# A minibinder for a Runella phage tail collar protein

The target is a phage tail collar domain-containing protein from Runella.

Target sequence: MARKGQIALFAGNFTPKGWALCNGENGTPNIPDMVYDEYDNTISYFVATEDHEDFYLGFIYPTATDFAPNGWSFCDGQLMDINQNTALFSLLGPTYGGDMRKTFGLPKIAKLKTNNATDSGKNFIRYIICTRSGGFPWRS

Starting binder sequence: MTEEQKQLIELYAIYQILFFFKDVGLEQANKEEAKKVLDIIENIMNDSVSDVPESLKKLYDEAQEMLNELKEKVS

Here is the predicted structure of the unmutated complex.
Amino acid sequence: MARKGQIALFAGNFTPKGWALCNGENGTPNIPDMVYDEYDNTISYFVATEDHEDFYLGFIYPTATDFAPNGWSFCDGQLMDINQNTALFSLLGPTYGGDMRKTFGLPKIAKLKTNNATDSGKNFIRYIICTRSGGFPWRS
Amino acid sequence: MTEEQKQLIELYAIYQILFFFKDVGLEQANKEEAKKVLDIIENIMNDSVSDVPESLKKLYDEAQEMLNELKEKVS
Repeated sequence: MARKGQIALFAGNFTPKGWALCNGENGTPNIPDMVYDEYDNTISYFVATEDHEDFYLGFIYPTATDFAPNGWSFCDGQLMDINQNTALFSLLGPTYGGDMRKTFGLPKIAKLKTNNATDSGKNFIRYIICTRSGGFPWRS
Repeated sequence: MTEEQKQLIELYAIYQILFFFKDVGLEQANKEEAKKVLDIIENIMNDSVSDVPESLKKLYDEAQEMLNELKEKVS
């Protein structure tokens, strides 16, 4: 779900229909890619070019909850079963690891740094990825 | 990355948390968990209020309005 002009991270390697890469071209914001690991691998920001009523598979959102809602997983680099997640696997492929026979990986994204994060570690901003509770992000 | 780009990303993250929470997270959180989320966001926004550039004030104000609405729903 997003209003036109809102940004989101997408874990796939293509531009979803109804979104545009945030590279500063054609009126888009110029937002550098998120560097998510020590090898300078990246995930890109996209801006909604229209209103979206649904969340989409493979889209990544920040959360302040200490649980991931049903149909979402924390981006902790965990392995997913291909047979139970075929649509998501078609979007992510081998990009985030796994053996590509039975499993594939999710991104591992560090907690969002804030000036007011609590010392508990339970109240940090984290990232979640849509694994089941979303529409399919078609290629544009 | 420029300071304005960092602030833009942070404000969009705040807006996304509130927007997502309104539709999905609020129904799946108990009242205590919801209050914790909203308190975290409020603290982040209060630290930023004096540093928000004019170009981002509208986004900040929209996020503040949504935060206030959600706080009332949970109270």

All structures and outcomes here are computed predictions rather than measurements.

## Positions along the two helices

The first candidate changes the binder's glutamine 5 to lysine, leucine 8 to phenylalanine, alanine 29 to isoleucine and aspartate 47 to glutamate. It is predicted to engage the target far less tightly than the current lead, the starting design. The original residues contact target Asn30, Ile31, Pro32, Phe67 and Asn116, but the variant has no reliable pose, so the cause is unclear.

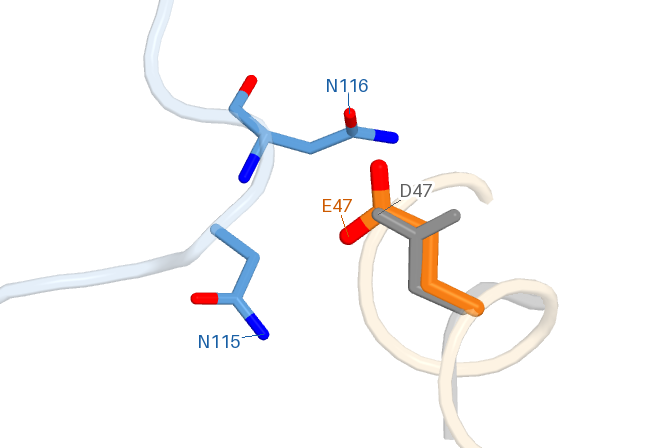
Aspartate 47 to glutamate near target Asn115 and Asn116, overlaid on the earlier pose, with the old side chain gray, the new orange and target residues blue. These views use one predicted model apiece and draw its polar contacts as dashes; some don't hold up in repeat predictions, and the text doesn't count them.

Next come tyrosine 12 to serine, alanine 13 to methionine, phenylalanine 20 to isoleucine and alanine 29 to phenylalanine. Put simply, these edits make the binder stick far less tightly in the prediction. No dependable pose emerges. Losing two rings, one covering target Ile7 and the other Phe55, Pro69, Trp72 and Ile128, may contribute.

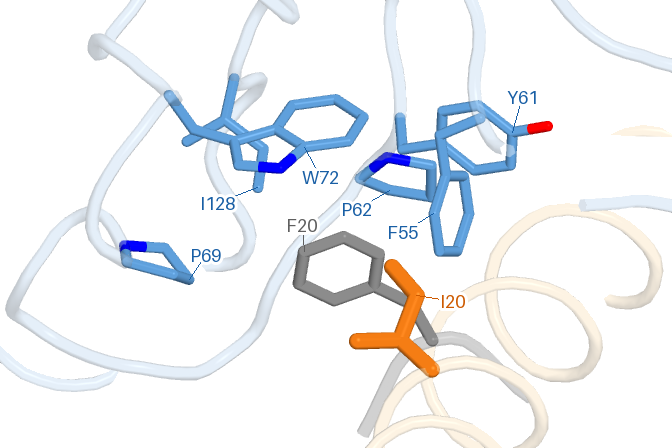
Phenylalanine 20 to isoleucine, overlaid on the earlier pose, near target Phe55, Trp72 and Ile128.

Another candidate combines tyrosine 12 to arginine, phenylalanine 21 to isoleucine, glutamate 33 to methionine and isoleucine 44 to glycine. Against the current lead, it likely loses heavily on predicted binding. Its placement is uncertain, but glycine could loosen helix 2 and cannot replace isoleucine's packing against target Thr114 and Ile125.

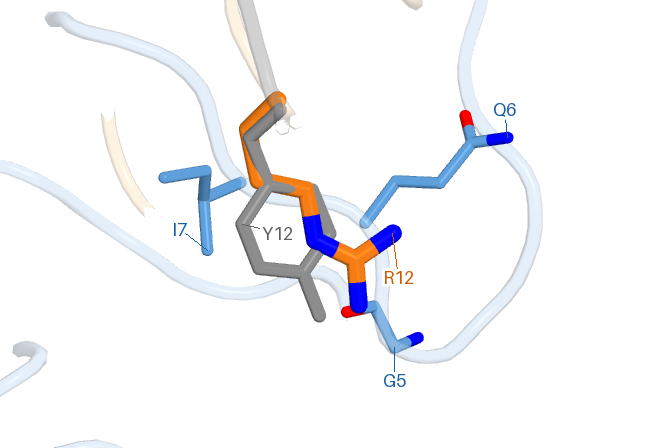
Tyrosine 12 to arginine, overlaid on the earlier pose, near target Gly5, Gln6 and Ile7.

With isoleucine 17 to lysine, phenylalanine 21 to threonine, valine 24 to tryptophan and glycine 25 to leucine, the model looks like a far worse binder than the current lead. The pose is again unresolved. Burying a charge where Ile17 meets target Pro62, Thr63 and Ile125 is one possible cost.

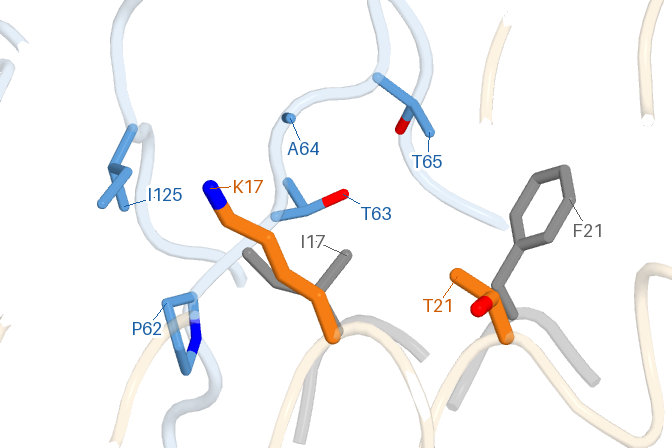
Isoleucine 17 to lysine and phenylalanine 21 to threonine, near target Pro62, Thr65 and Ile125.

## Helix 1 beside target Phe55

The aspartate 23 to isoleucine variant is expected to show stronger binding, and becomes the current lead. Aspartate lies against target Met1, whereas isoleucine also reaches Phe55. A hydrocarbon side chain probably suits these oily neighbors better than a carboxylate, which prefers water.

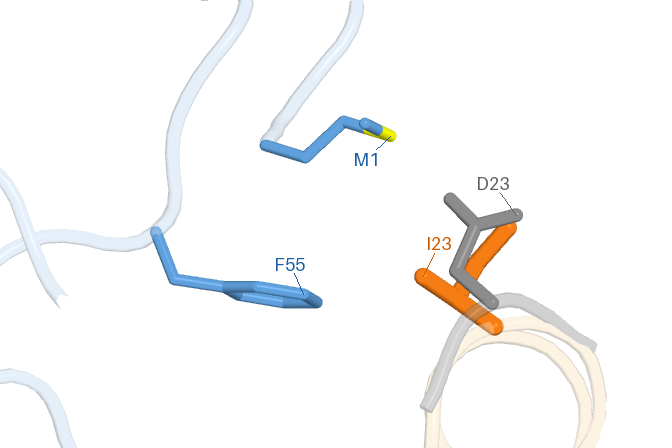
Aspartate 23 to isoleucine beside target Met1 and Phe55.

The binder bearing phenylalanine 19 to leucine, phenylalanine 20 to leucine, phenylalanine 21 to asparagine and glutamate 33 to aspartate is predicted to engage less tightly than the current lead. Leu19 only grazes target Met1, and Asn21 gives up target Thr65. Leu20 keeps just Phe55 of its former target partners, while adding Pro137. Removing three adjacent rings may strip away too much packing.

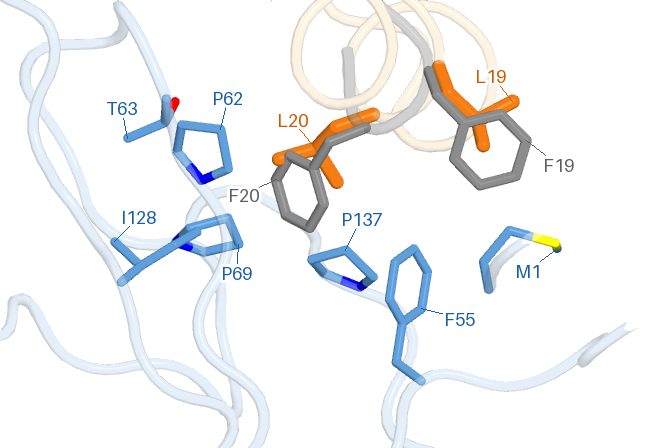
Phenylalanines 19 and 20 to leucine, near target Met1, Phe55 and Pro137.

Taken alone, phenylalanine 20 to leucine makes the modelled binder stick more tightly, and it joins the current lead. Leucine releases target Pro69 but keeps Phe55, Tyr61, Trp72 and Ile128, perhaps fitting this largely aromatic pocket more comfortably. The previous loss therefore seems to involve the accompanying edits.

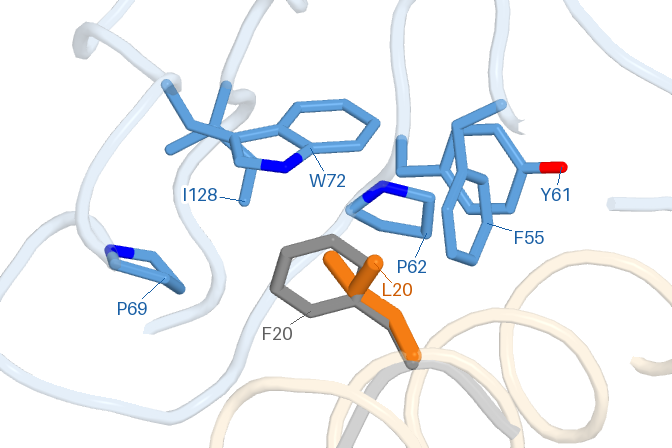
Phenylalanine 20 to leucine among target Phe55, Tyr61, Trp72 and Ile128.

## Helix 2 and the middle of helix 1

Against the current lead, asparagine 43 to glutamate likely ties on predicted binding and is not kept. Both residues rest against target Asn116, and the added charge finds no partner.

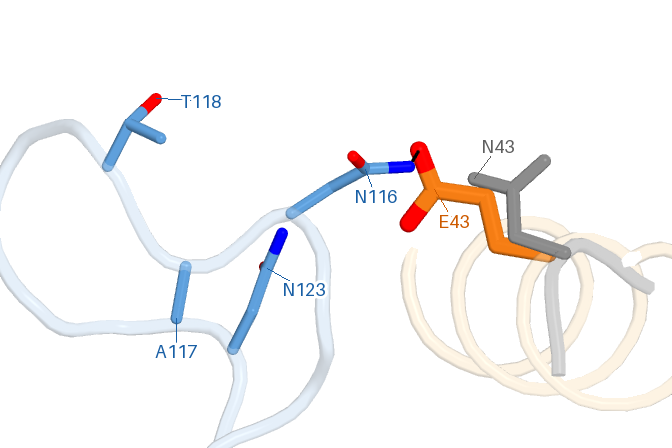
Asparagine 43 to glutamate near target Asn116 and Asn123.

The candidate with phenylalanine 19 to valine, leucine 20 to phenylalanine, isoleucine 23 to valine and lysine 36 to isoleucine looks like neither a better nor a worse binder in the model, so the current lead stays. Val19 loses target Phe55, but Val23 touches both it and Met1, and Phe20 regains Pro69. Ile36 makes no lasting contact. The nonpolar packing may simply be redistributed.

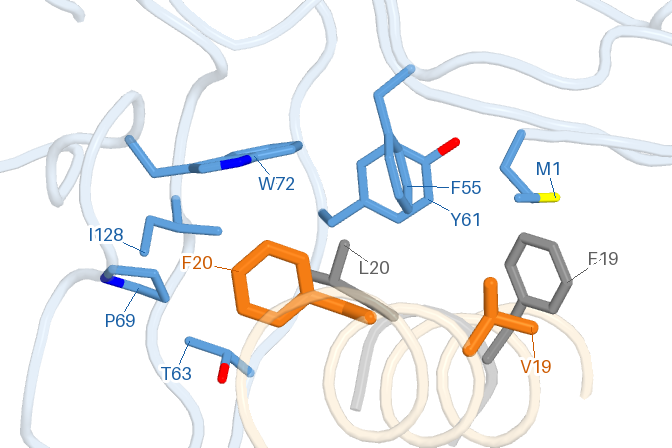
Leucine 20 to phenylalanine and phenylalanine 19 to valine, near target Met1, Phe55 and Trp72.

A variant with alanine 13 to methionine, isoleucine 17 to phenylalanine, leucine 20 to tyrosine and valine 24 to isoleucine is expected to bind far more weakly than the current lead. Phe17 trades target Ile125 for Ala64, Tyr20 loses target Phe55 and Trp72, and binder Gln28 loses its hydrogen bond to the backbone of target Asn70. Four enlargements may crowd the helix out of position.

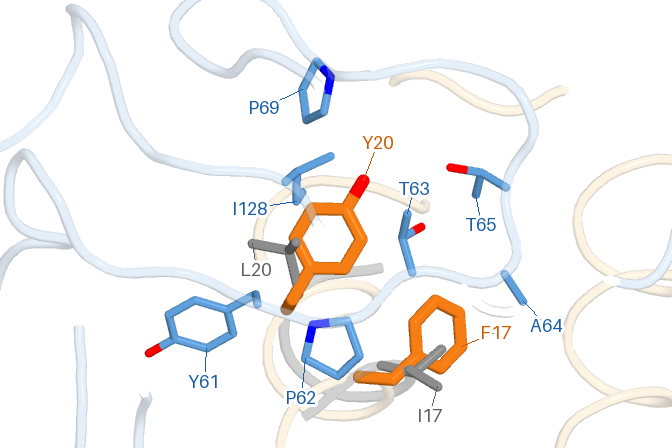
Leucine 20 to tyrosine and isoleucine 17 to phenylalanine, near target Tyr61, Pro62 and Ala64.

## Around target Pro62

The binder bearing alanine 13 to isoleucine, isoleucine 17 to alanine, lysine 36 to asparagine and isoleucine 44 to tyrosine is predicted to engage more tightly, and becomes the current lead. Ile13 packs against target Pro62 and Leu112, while Ala17 retains only Pro62. Tyr44 extends beyond target Ile125 to Leu112 and Thr114, and Asn36 remains peripheral. Moving bulk toward target Leu112 may improve the fit, though no edit is isolated.

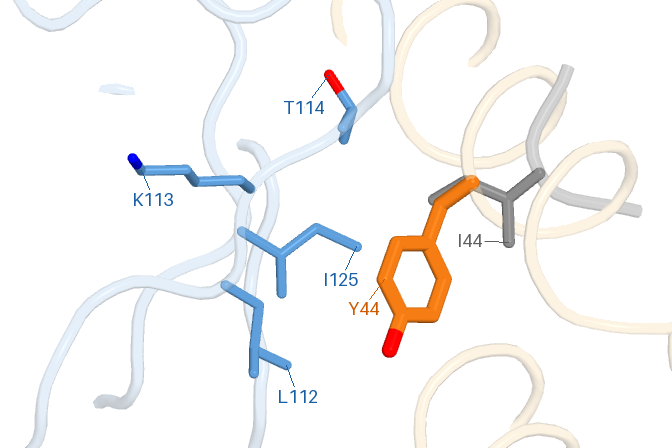
Isoleucine 44 to tyrosine beside target Leu112, Thr114 and Ile125.

Together, tyrosine 12 to phenylalanine, alanine 17 to proline, phenylalanine 21 to tyrosine and tyrosine 44 to phenylalanine make the modelled binder stick far less tightly than the current lead. Phe12 touches more of the target, and Tyr21 gains hydrogen bonds to target Thr63 and Ala64. Yet binder Ile23 and Val24 lose target Phe55, and Phe44 loses target Leu112. Proline, which cannot donate a backbone hydrogen bond, may distort helix 1.

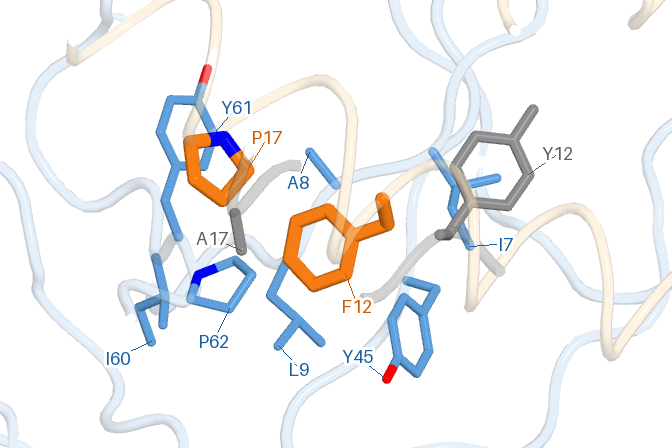
Tyrosine 12 to phenylalanine and alanine 17 to proline, near target Ile7, Tyr45 and Pro62.

## The length of helix 1

Against the current lead, glutamine 16 to glycine likely ties on predicted binding and is set aside. A hydrogen bond to the backbone of target Ile7 disappears, along with most packing against Tyr61 and Pro62. That bond may barely repay the cost of removing glutamine from water.

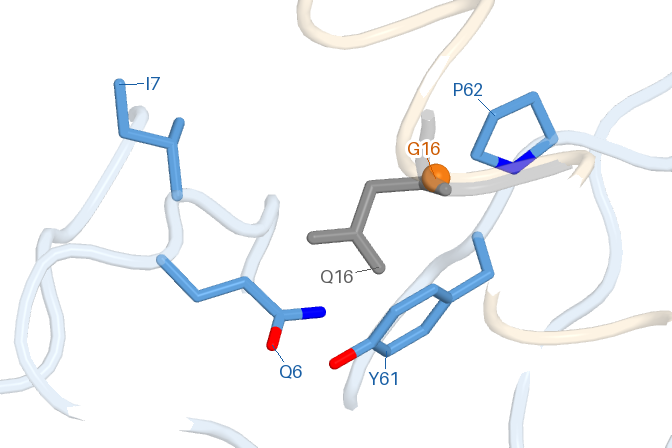
Glutamine 16 to glycine near target Ile7, Tyr61 and Pro62.

With leucine 20 to tryptophan, valine 24 to lysine, glutamine 28 to valine and tyrosine 44 to serine, the model looks neither better nor worse than the current lead, which stays. Trp20 adds target Thr63 and Pro69, and Lys24 adds target Trp72. These gains may offset Val28 losing the bond to target Asn70 and Ser44 losing most of tyrosine's packing.

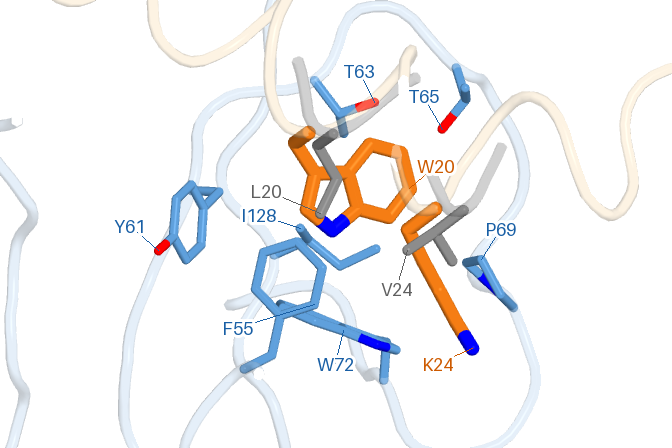
Leucine 20 to tryptophan and valine 24 to lysine, near target Phe55, Pro69 and Trp72.

A candidate with glutamine 5 to serine, tyrosine 12 to leucine, alanine 17 to isoleucine and alanine 29 to tryptophan is expected to bind more weakly than the current lead. Ile17 recovers target Thr63 and Ile125, and Trp29 reaches target Thr65. However, Ser5 lacks the bond to target Asn30, and binder Ile13 and Phe21 lose target Leu112 and Thr65, respectively. The larger residues may displace their neighbors.

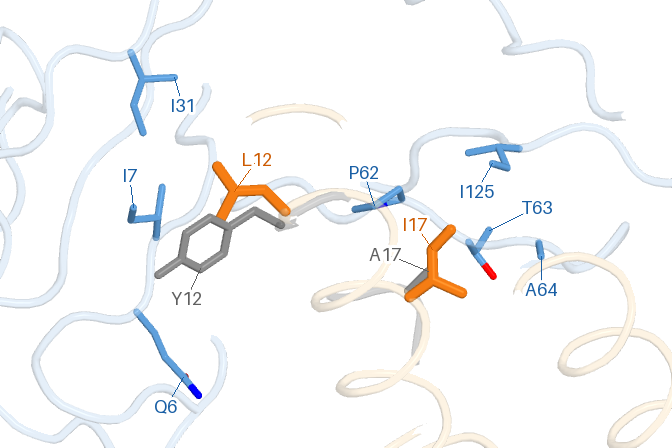
Alanine 17 to isoleucine and tyrosine 12 to leucine, near target Ile7, Pro62 and Ile125.

## Near target Asn70 and Asn115

The binder bearing tyrosine 12 to alanine, glutamine 16 to glycine, glutamine 28 to glutamate and aspartate 47 to glutamate is predicted to engage more tightly, and becomes the current lead. Ala12 still touches target Ile7, Glu28 preserves glutamine's contacts, and Glu47 adds a hydrogen bond to the backbone of target Asn115. Binder Leu8 now reaches target Ile7 and Pro29, so smaller neighbors may let helix 1 settle in. Gly16 alone was neutral, and the credit cannot be assigned.

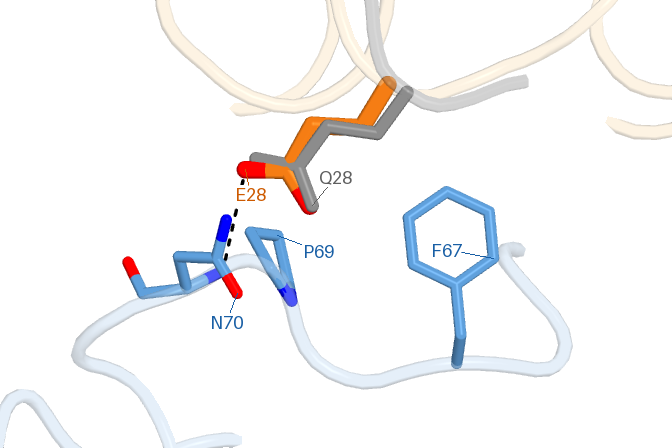
Glutamine 28 to glutamate beside target Phe67, Pro69 and Asn70.

Glutamate 47 to asparagine leaves the modelled binder sticking about as before, and is not kept. The shorter side chain loses both hydrogen bonds to target Asn115, suggesting that they contribute little.

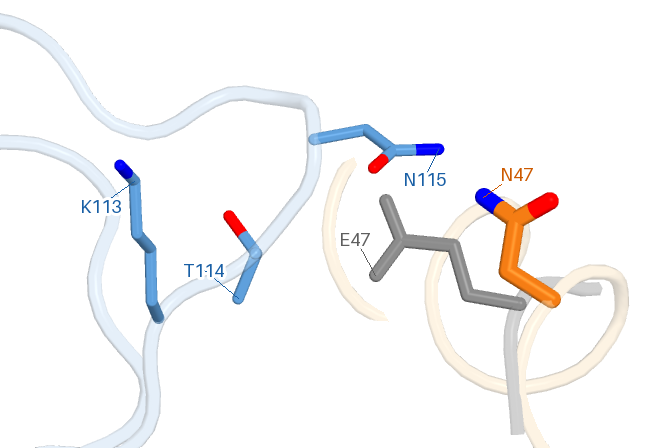
Glutamate 47 to asparagine near target Thr114 and Asn115.

## What the target asks of a binder

The best design carries Ala12, Ile13, Gly16, Ala17, Leu20, Ile23, Glu28, Asn36, Tyr44 and Glu47. It has a confidently modelled interface and is predicted to bind far better than the start.

Final binder sequence: MTEEQKQLIELAIIYGALFLFKIVGLEEANKEEAKNVLDIIENYMNESVSDVPESLKKLYDEAQEMLNELKEKVS

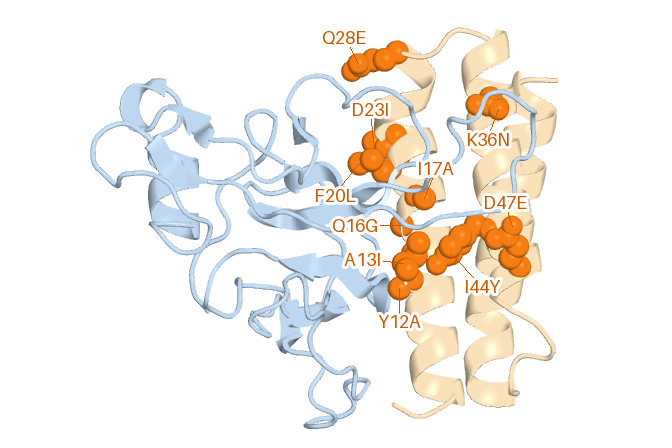
The final complex, with the target pale blue, the binder pale orange and side chains that differ from the start as orange spheres.

The predictions favor a nonpolar face on helix 1. The clearest evidence is for leucine at binder position 20, among target Phe55, Tyr61, Trp72 and Ile128, and isoleucine at 23, against target Met1 and Phe55. Binder Phe19, Phe21 and Val24 extend this face.

Evidence from combined edits favors Ile13 with a small residue at 17 over target Pro62, small residues at 12 and 16, and Tyr44 against target Ile125. Binder Gln5 and Glu28 supply hydrogen bonds to the target backbone, while the polar contacts at 16, 43 and 47 appear to tolerate change.

The predictions disfavor aspartate at 23 and, less certainly, lysine, phenylalanine or proline at 17, or removing the rings at 19 to 21 together. Extra contacts alone do not ensure better predicted binding, especially when neighboring residues lose theirs.